# Computed Effects of Substitutions in a Minibinder Against an Archaeal Metallo-beta-lactamase Domain-Containing Protein 1

The target is metallo-beta-lactamase domain-containing protein 1 from Archaea; the sequence used may be one domain of it.

Target sequence: MIQLDILAVGNLERDEEGNILEANSTSVLIRTPDRLIVVDPSTDYMKPMVKSSFRQIGVFPKDVDTVILTHAHRDHVENLRFYKNAKVYIHSGASEEIPGATVIDEDEFRVCDGVTMVHTPGHCPEECSVFVEADRRYVIAGDTIPLEDNFRKNVPPAISSDRDLALQSIKRVRKYADVVIPGHGFPFMADR

Starting binder sequence: RPEEILFLLLDIAFVLQQPRFLVDPELREIASKKYKAIMKLVKDFLKNYGDFFDDDDDDDDDD

Predicted starting complex, target first:
């Protein structure tokens, strides 16, 4: 049975001119019978929430065997240092290198039974989402869907390398998801 | 002790953020608002009383 716990819900705050004041990614733990997988380590600002979540779940960062990066932007990767023993996956489109990471060049890469890394580009070339078959169909969307409004209003992320491709990627998520975990917002039911 | 308040706030935030509470839209809205408020208090607490969380010590001294 696959268990999904959010380690930290991310946020995105802007000033009156629209400049980003604060951005911290969502971080998620996926537990299978034989795997501990983190999707997006998030930022140093979220360290207290992430560490508290691990404590409450009763597992240790050192026991995480896998980290999946939805993409290489800094606000998603700062706490990567917590996961000293993990194999790190990222998609091949990234212009920024993550030292030691395994580069995936497949449209869909099955990490393990029920956990698939799916290429959902548009925000950036390497952007992936993680599709999880747990009690429901979850999508950990990263910046494919940074906020609930991107999904509800069908608008691409504000920062997009390819806005039309981003909309196609949102459609791909919509076809699968019961629950969407956005990159910088609270999780939501897809059909609510 | 101030750190006890911090840990209680984070314990509540942990429960509020989990997706299993999404079935009721009103509860989800409350959970979202309360989570944001709690995390603001956590950040203000850490600014005023210092950081109680180490980056790397959970591996070094487990022996």
């Amino acid at each position: 049975m696959i268990q999904l716990d959010i380690l930290a819900v991310g946020n995105l705050e802007r000033d009156e001119e629209g400049n980003i004041l604060e951005a911290n990614s969502t971080s998620v733990l996926i537990r299978t019978p034989d795997r501990l997988i983190v999707v997006d380590p998030s930022t140093d600002y979220m360290k207290p929430m992430v560490k508290s979540s691990f404590r409450q779940i009763g597992v240790f960062p050192k026991d995480v065997d896998t980290v999946i990066l939805t993409h290489a932007h800094r606000d998603h990767v700062e706490n990567l240092r917590f996961y000293k023993n993990a194999k790190v996956y990222i998609h091949s489109g990234a212009s920024e290198e993550i030292p030691g990471a395994t580069v995936i060049d497949e449209d869909e890469f099955r990490v393990c039974d029920g956990v698939t890394m799916v290429h959902t580009p548009g925000h950036c070339p390497e952007e992936c989402s993680v599709f999880v078959e747990a009690d429901r169909r979850y999508v950990i969307a990263g910046d494919t869907i940074p906020l609930e409004d991107n999904f509800r209003k069908n608008v691409p992320p504000a920062i997009s390398s390819d806005r039309d491709l981003a909309l196609q990627s949102i459609k791909r998520v919509r076809k699968y998801a019961d629950v969407v975990i956005p990159g910088h917002g609270f999780p939501f039911m897809a059909d609510r | 002790r101030p750190e006890e308040i911090l840990f209680l706030l984070l314990d509540i935030a942990f429960v509020l953020q989990q997706p299993r509470f999404l079935v009721d839209p009103e509860l989800r809205e409350i959970a979202s608002k309360k989570y944001k408020a709690i995390m603001k208090l956590v950040k203000d607490f850490l600014k005023n009383y210092g950081d109680f969380f180490d980056d790397d010590d959970d591996d070094d001294d487990d022996d």

All structures described here are models, and every reported gain, loss or lack of change is a computational estimate, not a measurement.

## 1. D11A/Q17M/F53L

This variant scored about the same as the parent sequence. Only a variant predicted to outperform its parent replaced it, so the starting design was retained. In the first helix, binder Asp11 had formed a salt bridge with target Arg55 and a hydrogen bond to Gln56; Ala11 kept only slight contact there. Binder Gln17 had hydrogen-bonded to the target backbone at Ile6, Leu7 and Val9, whereas Met17 packed against Ile6 through Val9 and Met49. In a loop near the C-terminus, Leu53 still packed on target Pro48 and Lys51 but lost a backbone hydrogen bond to Lys47. Added apolar packing by Met17 may have offset the lost polar contacts.

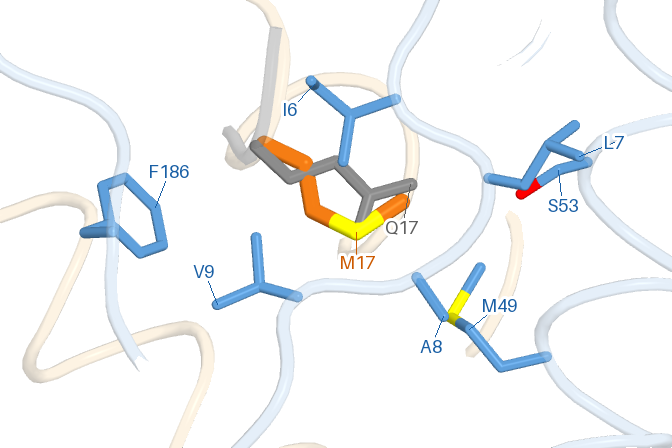
Close-up of Q17M, with the old side chain in gray, the new one in orange and target residues in blue, including Ile6, Leu7, Ala8, Val9 and Met49. Dashes in these pictures mark polar contacts in a single prediction; the discussion ignores those that don't recur across predictions.

## 2. P25E/S32E/Y35H

The modelled interface improved, and all three substitutions were carried forward into a new parent sequence. They lie in the second helix. Pro25 had made only slight contact with target Arg192; Glu25 instead sat near target Glu148, a like charge. Glu32 also came near Glu148 while keeping the packing of Ser32 on target Phe186. His35 retained the packing of Tyr35 on Val9 and Phe186 but lost its hydrogen bond to the Val9 backbone. Elsewhere, the backbones of binder Pro19 and Leu22 gained hydrogen bonds to target Arg136. The direct contacts do not readily explain the gain, since two acids near another acid would normally be unfavorable.

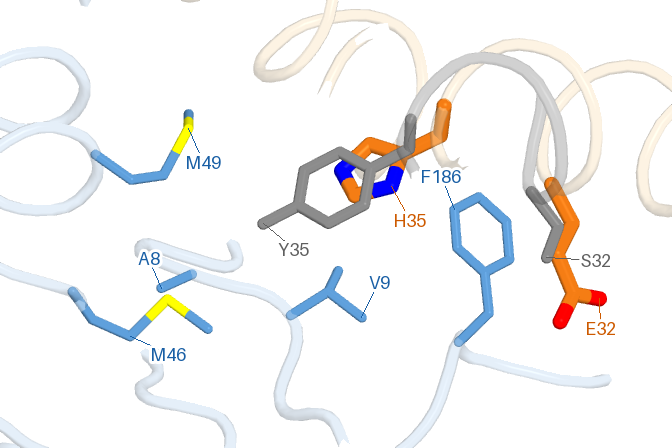
Close-up of Y35H and S32E, with target residues Ala8, Val9, Met46, Met49 and Phe186.

## 3. L10N/D11A/R20G

This variant was inferior to the parent sequence by the score. In the first helix, Asn10 still packed on target Met49 and Ser52, as Leu10 had, while Ala11 gave up the hydrogen bond from Asp11 to target Gln56. In the following loop, Arg20 had formed a salt bridge with target Asp5, and Gly20 made no lasting contact. Glycine has no side chain with which to pair with Asp5, which may have contributed, although the three effects cannot be separated.

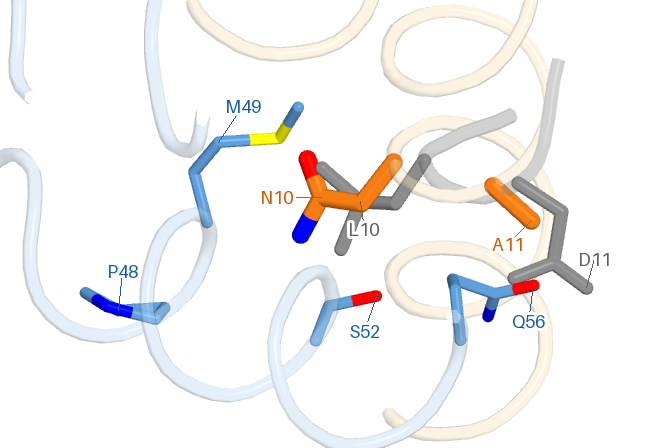
Close-up of L10N and D11A, with target residues Pro48, Met49, Ser52 and Gln56.

## 4. L10H/F14T/R28N

These substitutions were predicted to make binding worse, and the parent sequence was kept. His10 packed on target Pro48, Met49 and Ser52 and added a hydrogen bond to Ser52. Also in the first helix, Phe14 had packed on Ser53, Gln56 and Ile57; Thr14 hydrogen-bonded to Ser53 but no longer reached Ile57. In the second helix, Arg28 had paired with target Glu148, whereas Asn28 hydrogen-bonded to the Pro187 backbone. A likely factor is that the smaller, more polar threonine offered less apolar surface than phenylalanine.

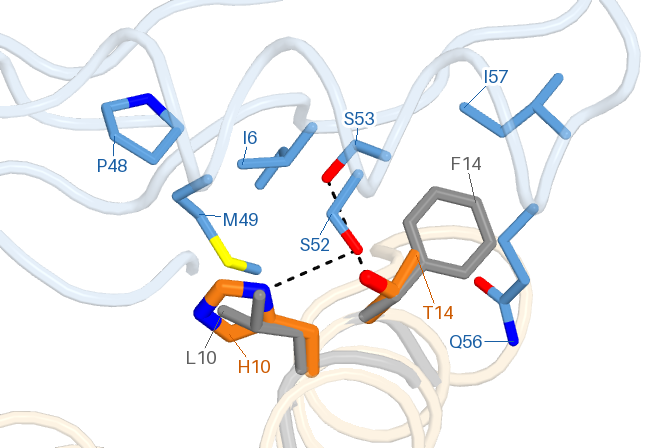
Close-up of F14T and L10H, with target residues including Ile6, Pro48, Met49, Ser52, Ser53, Gln56 and Ile57.

## 5. L22K/D24E/R28Q

The variant underperformed the parent sequence in silico. In the loop between the first two helices, Leu22 had packed on target Pro187 and formed a backbone hydrogen bond to Arg136; Lys22 had no steady contact. Asp24 had only grazed Met189, and Glu24 lost even that. Gln28 made none of the contacts of Arg28, which had paired with target Glu148 and packed on Phe186 and Phe188. Uncharged glutamine cannot replace the salt bridge to Glu148, a plausible part of the decline.

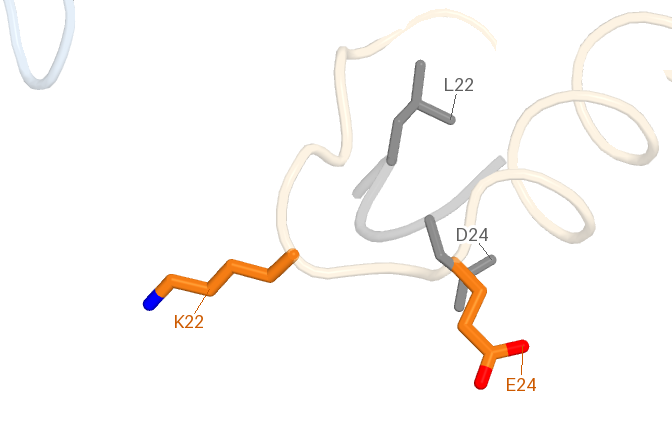
Close-up of L22K and D24E, with the old binder laid onto the new pose and no target residue close enough to be drawn.

## 6. D11S/Q18H/R28F

This combination was expected to reduce affinity relative to the parent sequence. Ser11 lost the hydrogen bond of Asp11 to target Gln56. At the end of the first helix, Gln18 had packed on target Asp5 and hydrogen-bonded to the Ile6 backbone; His18 hydrogen-bonded to Asp5 instead. Phe28 exchanged the salt bridge of Arg28 with Glu148 for packing on Val179, Pro187, Phe188 and Met189. The aromatic contacts apparently did not make up for the combined losses, including the missing positive charge opposite Glu148.

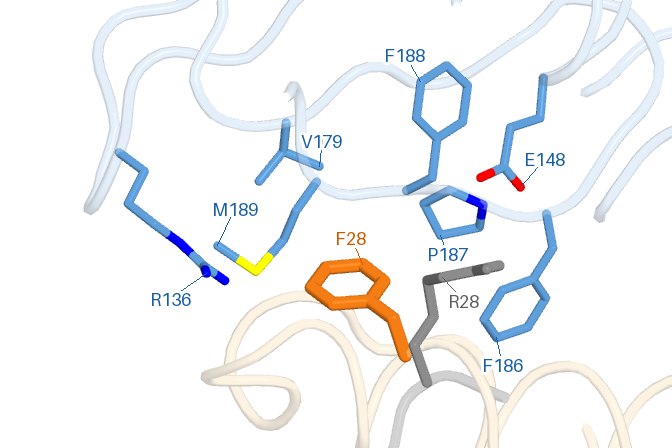
Close-up of R28F, with target residues Arg136, Glu148, Val179, Phe186, Pro187, Phe188 and Met189.

## 7. L10T/A13S/L16M

The modelled interface deteriorated. All three positions lie in the first helix. Thr10 kept the packing of Leu10 on target Met49 and Ser52 and gained a hydrogen bond to Ser52. Ala13 had packed on Met49, but Ser13 only grazed it. Met16, like Leu16, made marginal contact with Phe186. Replacing apolar groups with polar ones near Met49 may have weakened the interface, despite the added hydrogen bond.

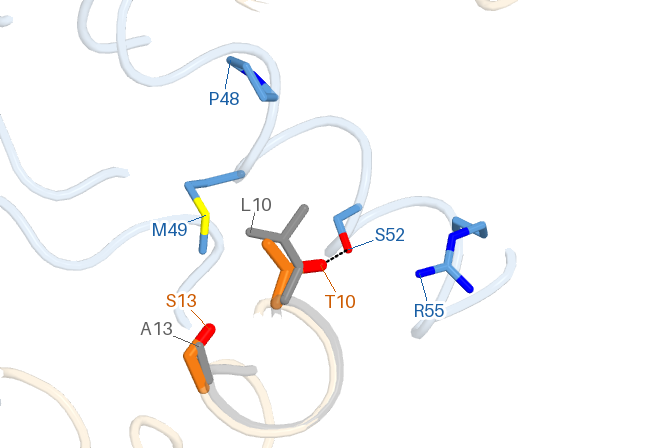
Close-up of L10T and A13S, with target residues Pro48, Met49, Ser52 and Arg55.

## 8. A13I/F14I/L22D

This variant was far inferior to the parent sequence by the score. Ile13 lost the contact of Ala13 with target Met49. Ile14 still packed on Ser53 and Gln56 and reached Ser52, but gave up Ile57. In the loop, Asp22 lost both the packing of Leu22 on target Pro187 and its backbone hydrogen bond to Arg136. Pro19 also lost its contacts with Ile6, Tyr138 and Arg136. Placing a charge where Leu22 had made apolar contact is one possible cause, but the three substitutions were not tested separately.

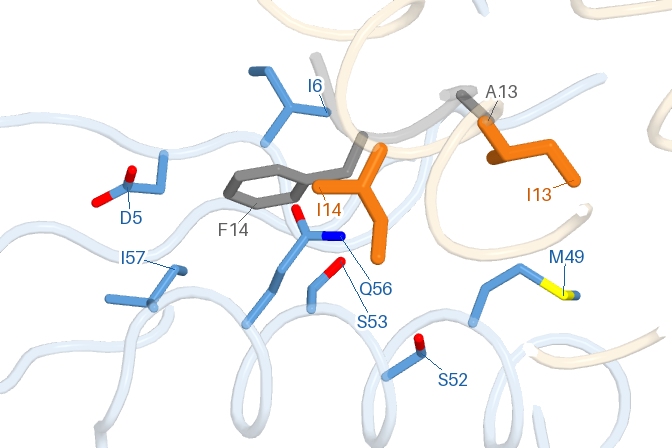
Close-up of F14I and A13I, with target residues including Asp5, Ile6, Met49, Ser52, Ser53, Gln56 and Ile57.

## 9. A13M/K43F/L46V

The variant was predicted to bind worse than its parent. Met13 kept contact with target Met49 and added Phe186. Toward the end of the second helix, Lys43 had formed a salt bridge with target Glu22, while Phe43 packed on Tyr45. Val46 lost the packing of Leu46 on Pro48. Backbone hydrogen bonds from binder Pro19 and Leu22 to Arg136 also disappeared. Phenylalanine cannot pair with acidic Glu22, which may account for some of the loss.

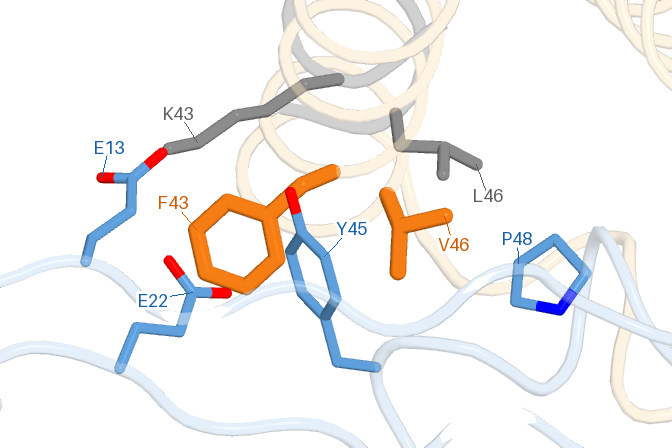
Close-up of K43F and L46V, with target residues Glu13, Glu22, Tyr45 and Pro48.

## 10. D24Q/E32A/L46K

No meaningful change was predicted, and the parent sequence stood. Gln24, like Asp24, only grazed target Met189. Ala32 kept the packing on Phe186 and removed the like charge near Glu148. Lys46 exchanged the packing of Leu46 on Pro48 for a hydrogen bond to the Tyr45 backbone. That exchange of apolar for polar contact may have been roughly balanced.

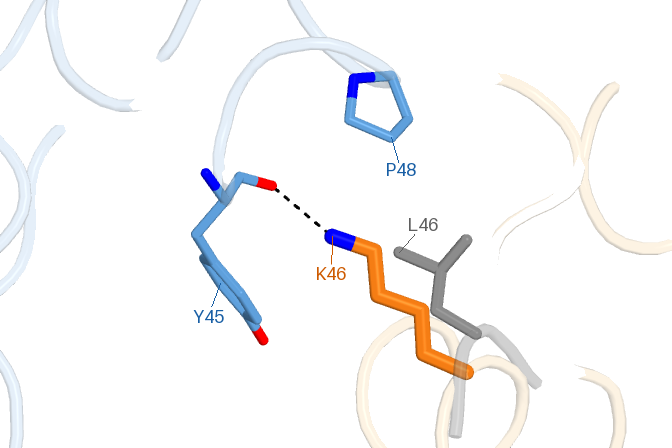
Close-up of L46K, with target residues Tyr45 and Pro48.

## 11. D11R/D54S/D62K

The score placed this variant level with the parent sequence, which was retained. Arg11 still packed on target Gln56 but lost the hydrogen bond of Asp11. In the acidic C-terminal region, Asp54 had formed a salt bridge with target Lys47, while Ser54 made only slight contact there. Neither Asp62 nor Lys62 held a steady contact. Other acidic residues nearby may have cushioned the loss at position 54.

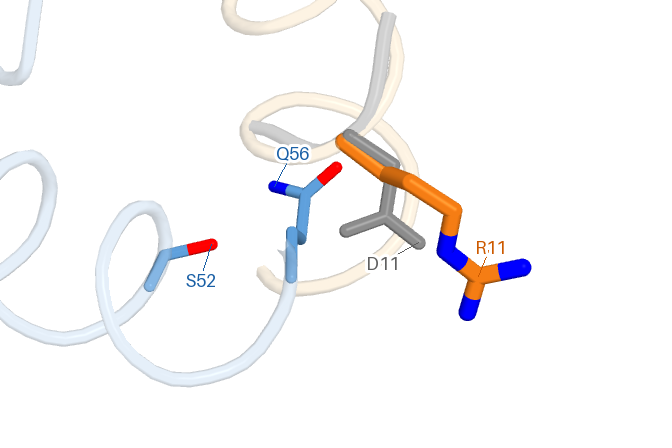
Close-up of D11R, with target residues Ser52 and Gln56.

## 12. F21L/L46R/N48K

This variant outperformed the parent sequence in silico, and all three substitutions were carried forward. Position 21, in the loop after the first helix, and position 48, at the end of the second, had no steady target contact before or after. Arg46 kept the packing of Leu46 on target Pro48, added packing on Tyr45 and hydrogen-bonded to the Tyr45 backbone. Elsewhere, Lys43 gained a salt bridge with Glu13. Arginine's long, polar side chain may suit position 46 by combining packing with hydrogen bonding, but the gain belongs to the set of three.

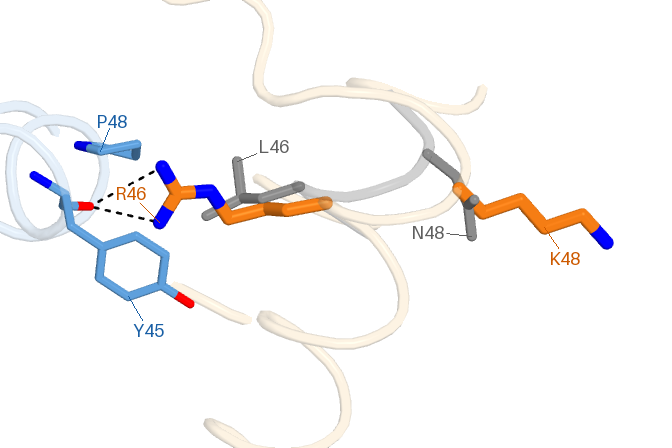
Close-up of L46R and N48K, with target residues Tyr45 and Pro48.

## 13. Q17M/P19L/V23G

Measured against the new parent sequence, this variant was expected to reduce affinity greatly. Met17 again exchanged a hydrogen bond to the Ile6 backbone for broader packing on Ile6 through Val9 and Met49. In the loop, Pro19 had packed on target Ile6 and Tyr138 and formed a backbone hydrogen bond to Arg136; Leu19 kept none of these. Gly23 lost the slight contact of Val23 with Met189. Losing proline's rigidity may have disturbed the loop, though V23G could have done so too.

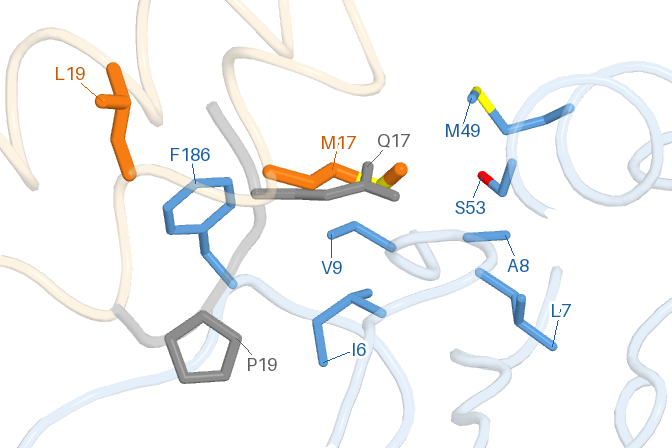
Close-up of Q17M and P19L, with target residues including Ile6, Leu7, Ala8, Val9, Met49 and Phe186.

## 14. L10Q/R28N/R46M

The modelled interface deteriorated relative to the parent sequence. Gln10 kept contact with target Met49 and Ser52 but lost Pro48. Asn28 again replaced the salt bridge with Glu148 by a hydrogen bond to the Pro187 backbone. Met46 lost all steady contact, including the hydrogen bond of Arg46 to the Tyr45 backbone. The loss of two positively charged side chains that had engaged the target is a reasonable partial explanation.

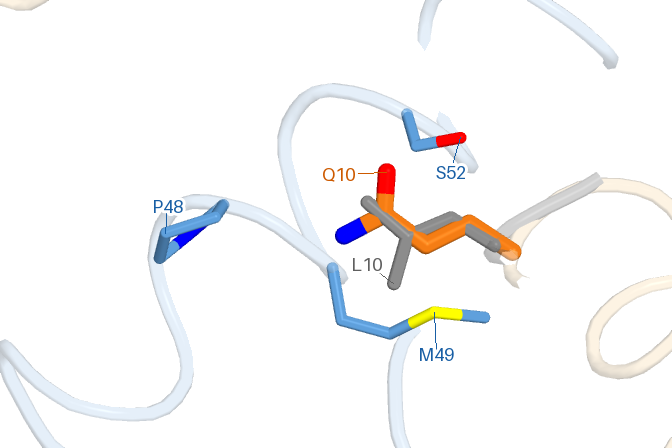
Close-up of L10Q, with target residues Pro48, Met49 and Ser52.

## 15. Q17M/V23G/R28M

By the score, this variant was inferior to the parent sequence. Met17 packed on target Ile6 through Val9, Met49 and Phe186. Gly23 kept only the slight contact of Val23 with Met189, and the Leu22 backbone lost its hydrogen bond to Arg136. Met28 grazed Phe186 and Pro187, whereas Arg28 had paired with Glu148. Methionine's lack of charge may again have mattered at this position.

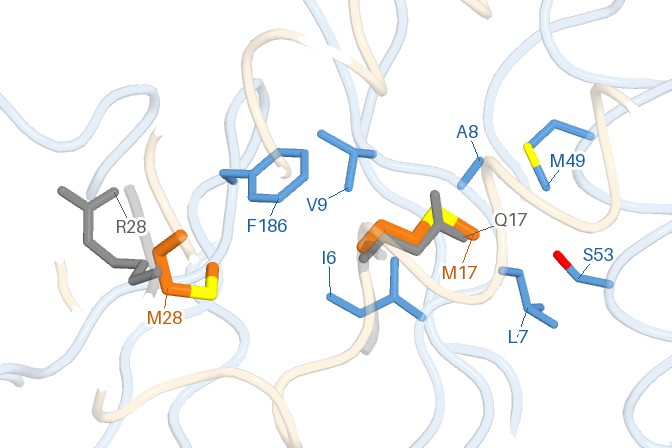
Close-up of Q17M and R28M, with target residues including Ile6, Leu7, Ala8, Val9, Met49 and Phe186.

## 16. P19S/E32D/H35F

The variant was predicted to bind far worse, and the binder's modelled pose shifted. Ser19 lost the contacts of Pro19 with target Ile6, Tyr138 and Arg136. Asp32 still packed on Phe186. Phe35 kept the contacts of His35 with Val9 and Phe186 and added Met49. Because positions 32 and 35 largely kept their packing, the loss of the rigid proline is a plausible contributor, though not an isolated one.

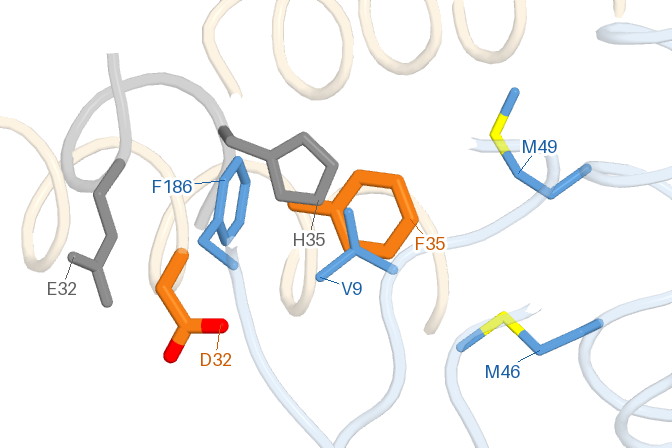
Close-up of H35F and E32D, with target residues Val9, Met46, Met49 and Phe186.

## 17. A13F/L16I/R46K

This combination greatly underperformed the parent sequence in silico. Phe13 packed on target Met49 and Phe186, while Ile16 lost the marginal contact of Leu16 with Phe186. Lys46 formed a salt bridge with Asp44 but lost the Arg46 contacts with Tyr45 and Pro48. Both backbone hydrogen bonds from the binder loop to Arg136 vanished. The bulk of phenylalanine in place of alanine may have been hard to accommodate.

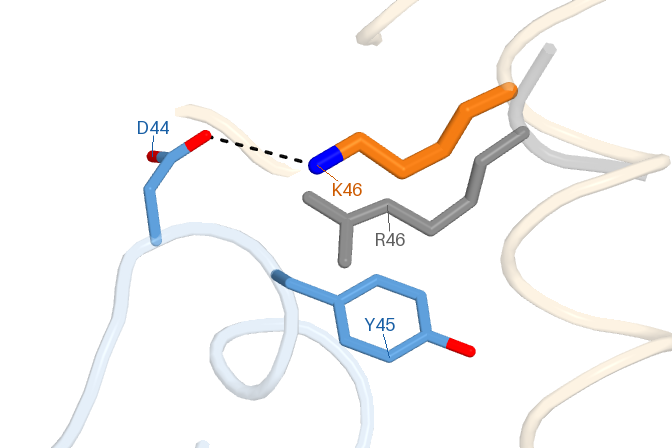
Close-up of R46K, with the old binder laid onto the new pose and target residues Asp44 and Tyr45 drawn.

## 18. F14Y/E32K/D59V

The score was essentially unchanged, so the parent sequence was kept. Tyr14 preserved the packing of Phe14 on target Ser53, Gln56 and Ile57 and added a hydrogen bond to Asp5. Lys32 replaced a like-charge approach to Glu148 with a salt bridge, still packing on Phe186. In the C-terminal helix, Val59 packed on Lys84, which Asp59 had not contacted. The contacts do not explain why these apparent additions brought no predicted gain.

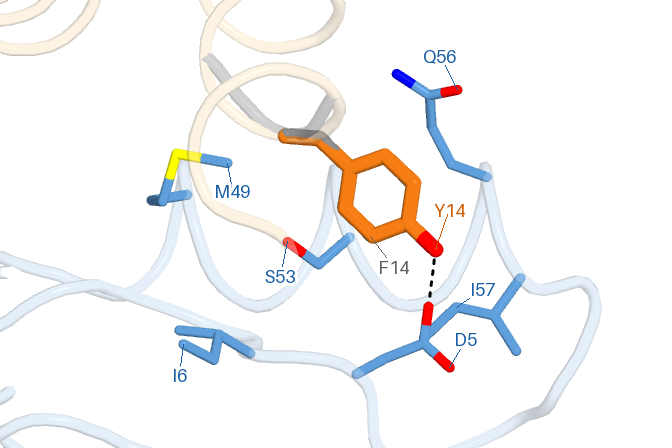
Close-up of F14Y, with target residues including Asp5, Ile6, Met49, Ser53, Gln56 and Ile57.

## Final design

The best design was the parent sequence established by F21L/L46R/N48K, which also carries P25E/S32E/Y35H. It is predicted to bind better than the starting design.

Final binder sequence: RPEEILFLLLDIAFVLQQPRLLVDEELREIAEKKHKAIMKLVKDFRKKYGDFFDDDDDDDDDD

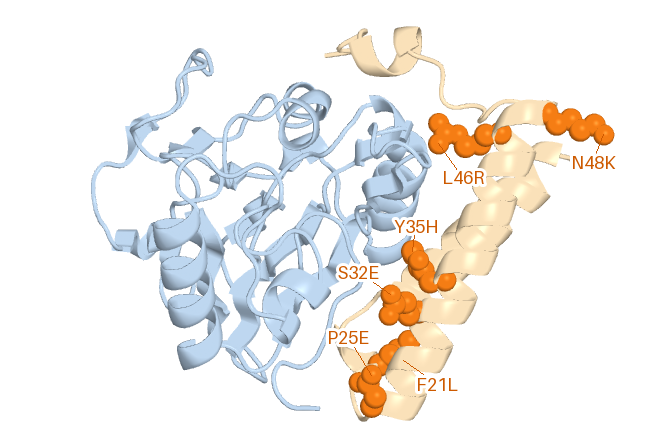
The whole final complex, with the target in pale blue, the binder in pale orange and the side chains that differ from the start shown as orange spheres.

## What this target wants from a binder

The predictions favor a first helix that lays apolar side chains against the target helix containing Pro48, Met49, Ser52 and Ile57. Leu10 is the safest choice at its position: Asn, His, Thr and Gln all appeared in weaker variants, though never alone. Small, apolar Ala13 is likewise favored over Ser, Ile, Met or Phe. Position 14 calls for an aromatic residue, as Tyr was tolerated while Thr and Ile accompanied losses. Asp11 looks replaceable, since Ala and Arg each occurred in a variant that held level.

In the loop, Pro19 and Leu22 are best kept. They meet Ile6, Tyr138, Arg136 and Pro187, and every variant altering either one was predicted to be worse, often by a wide margin. Glycine at position 23 is also best avoided, although it was tested only alongside other changes.

On the second helix, a positive charge at position 28 suits target Glu148; Asn, Gln, Phe and Met all coincided with losses. Lys43 similarly suits Glu13 and Glu22. Arg46 is the favored choice beside Tyr45 and Pro48, while Val and Met accompanied declines and Lys gave mixed results. Position 32 is more permissive, with Glu, Ala and Lys all compatible with the better scores.

The main things to avoid are polar or charged replacements at apolar contacts, bulk at position 13 and the loss of positive charge near Glu148. Most of these lessons come from combined substitutions, so single changes would be needed to confirm each one.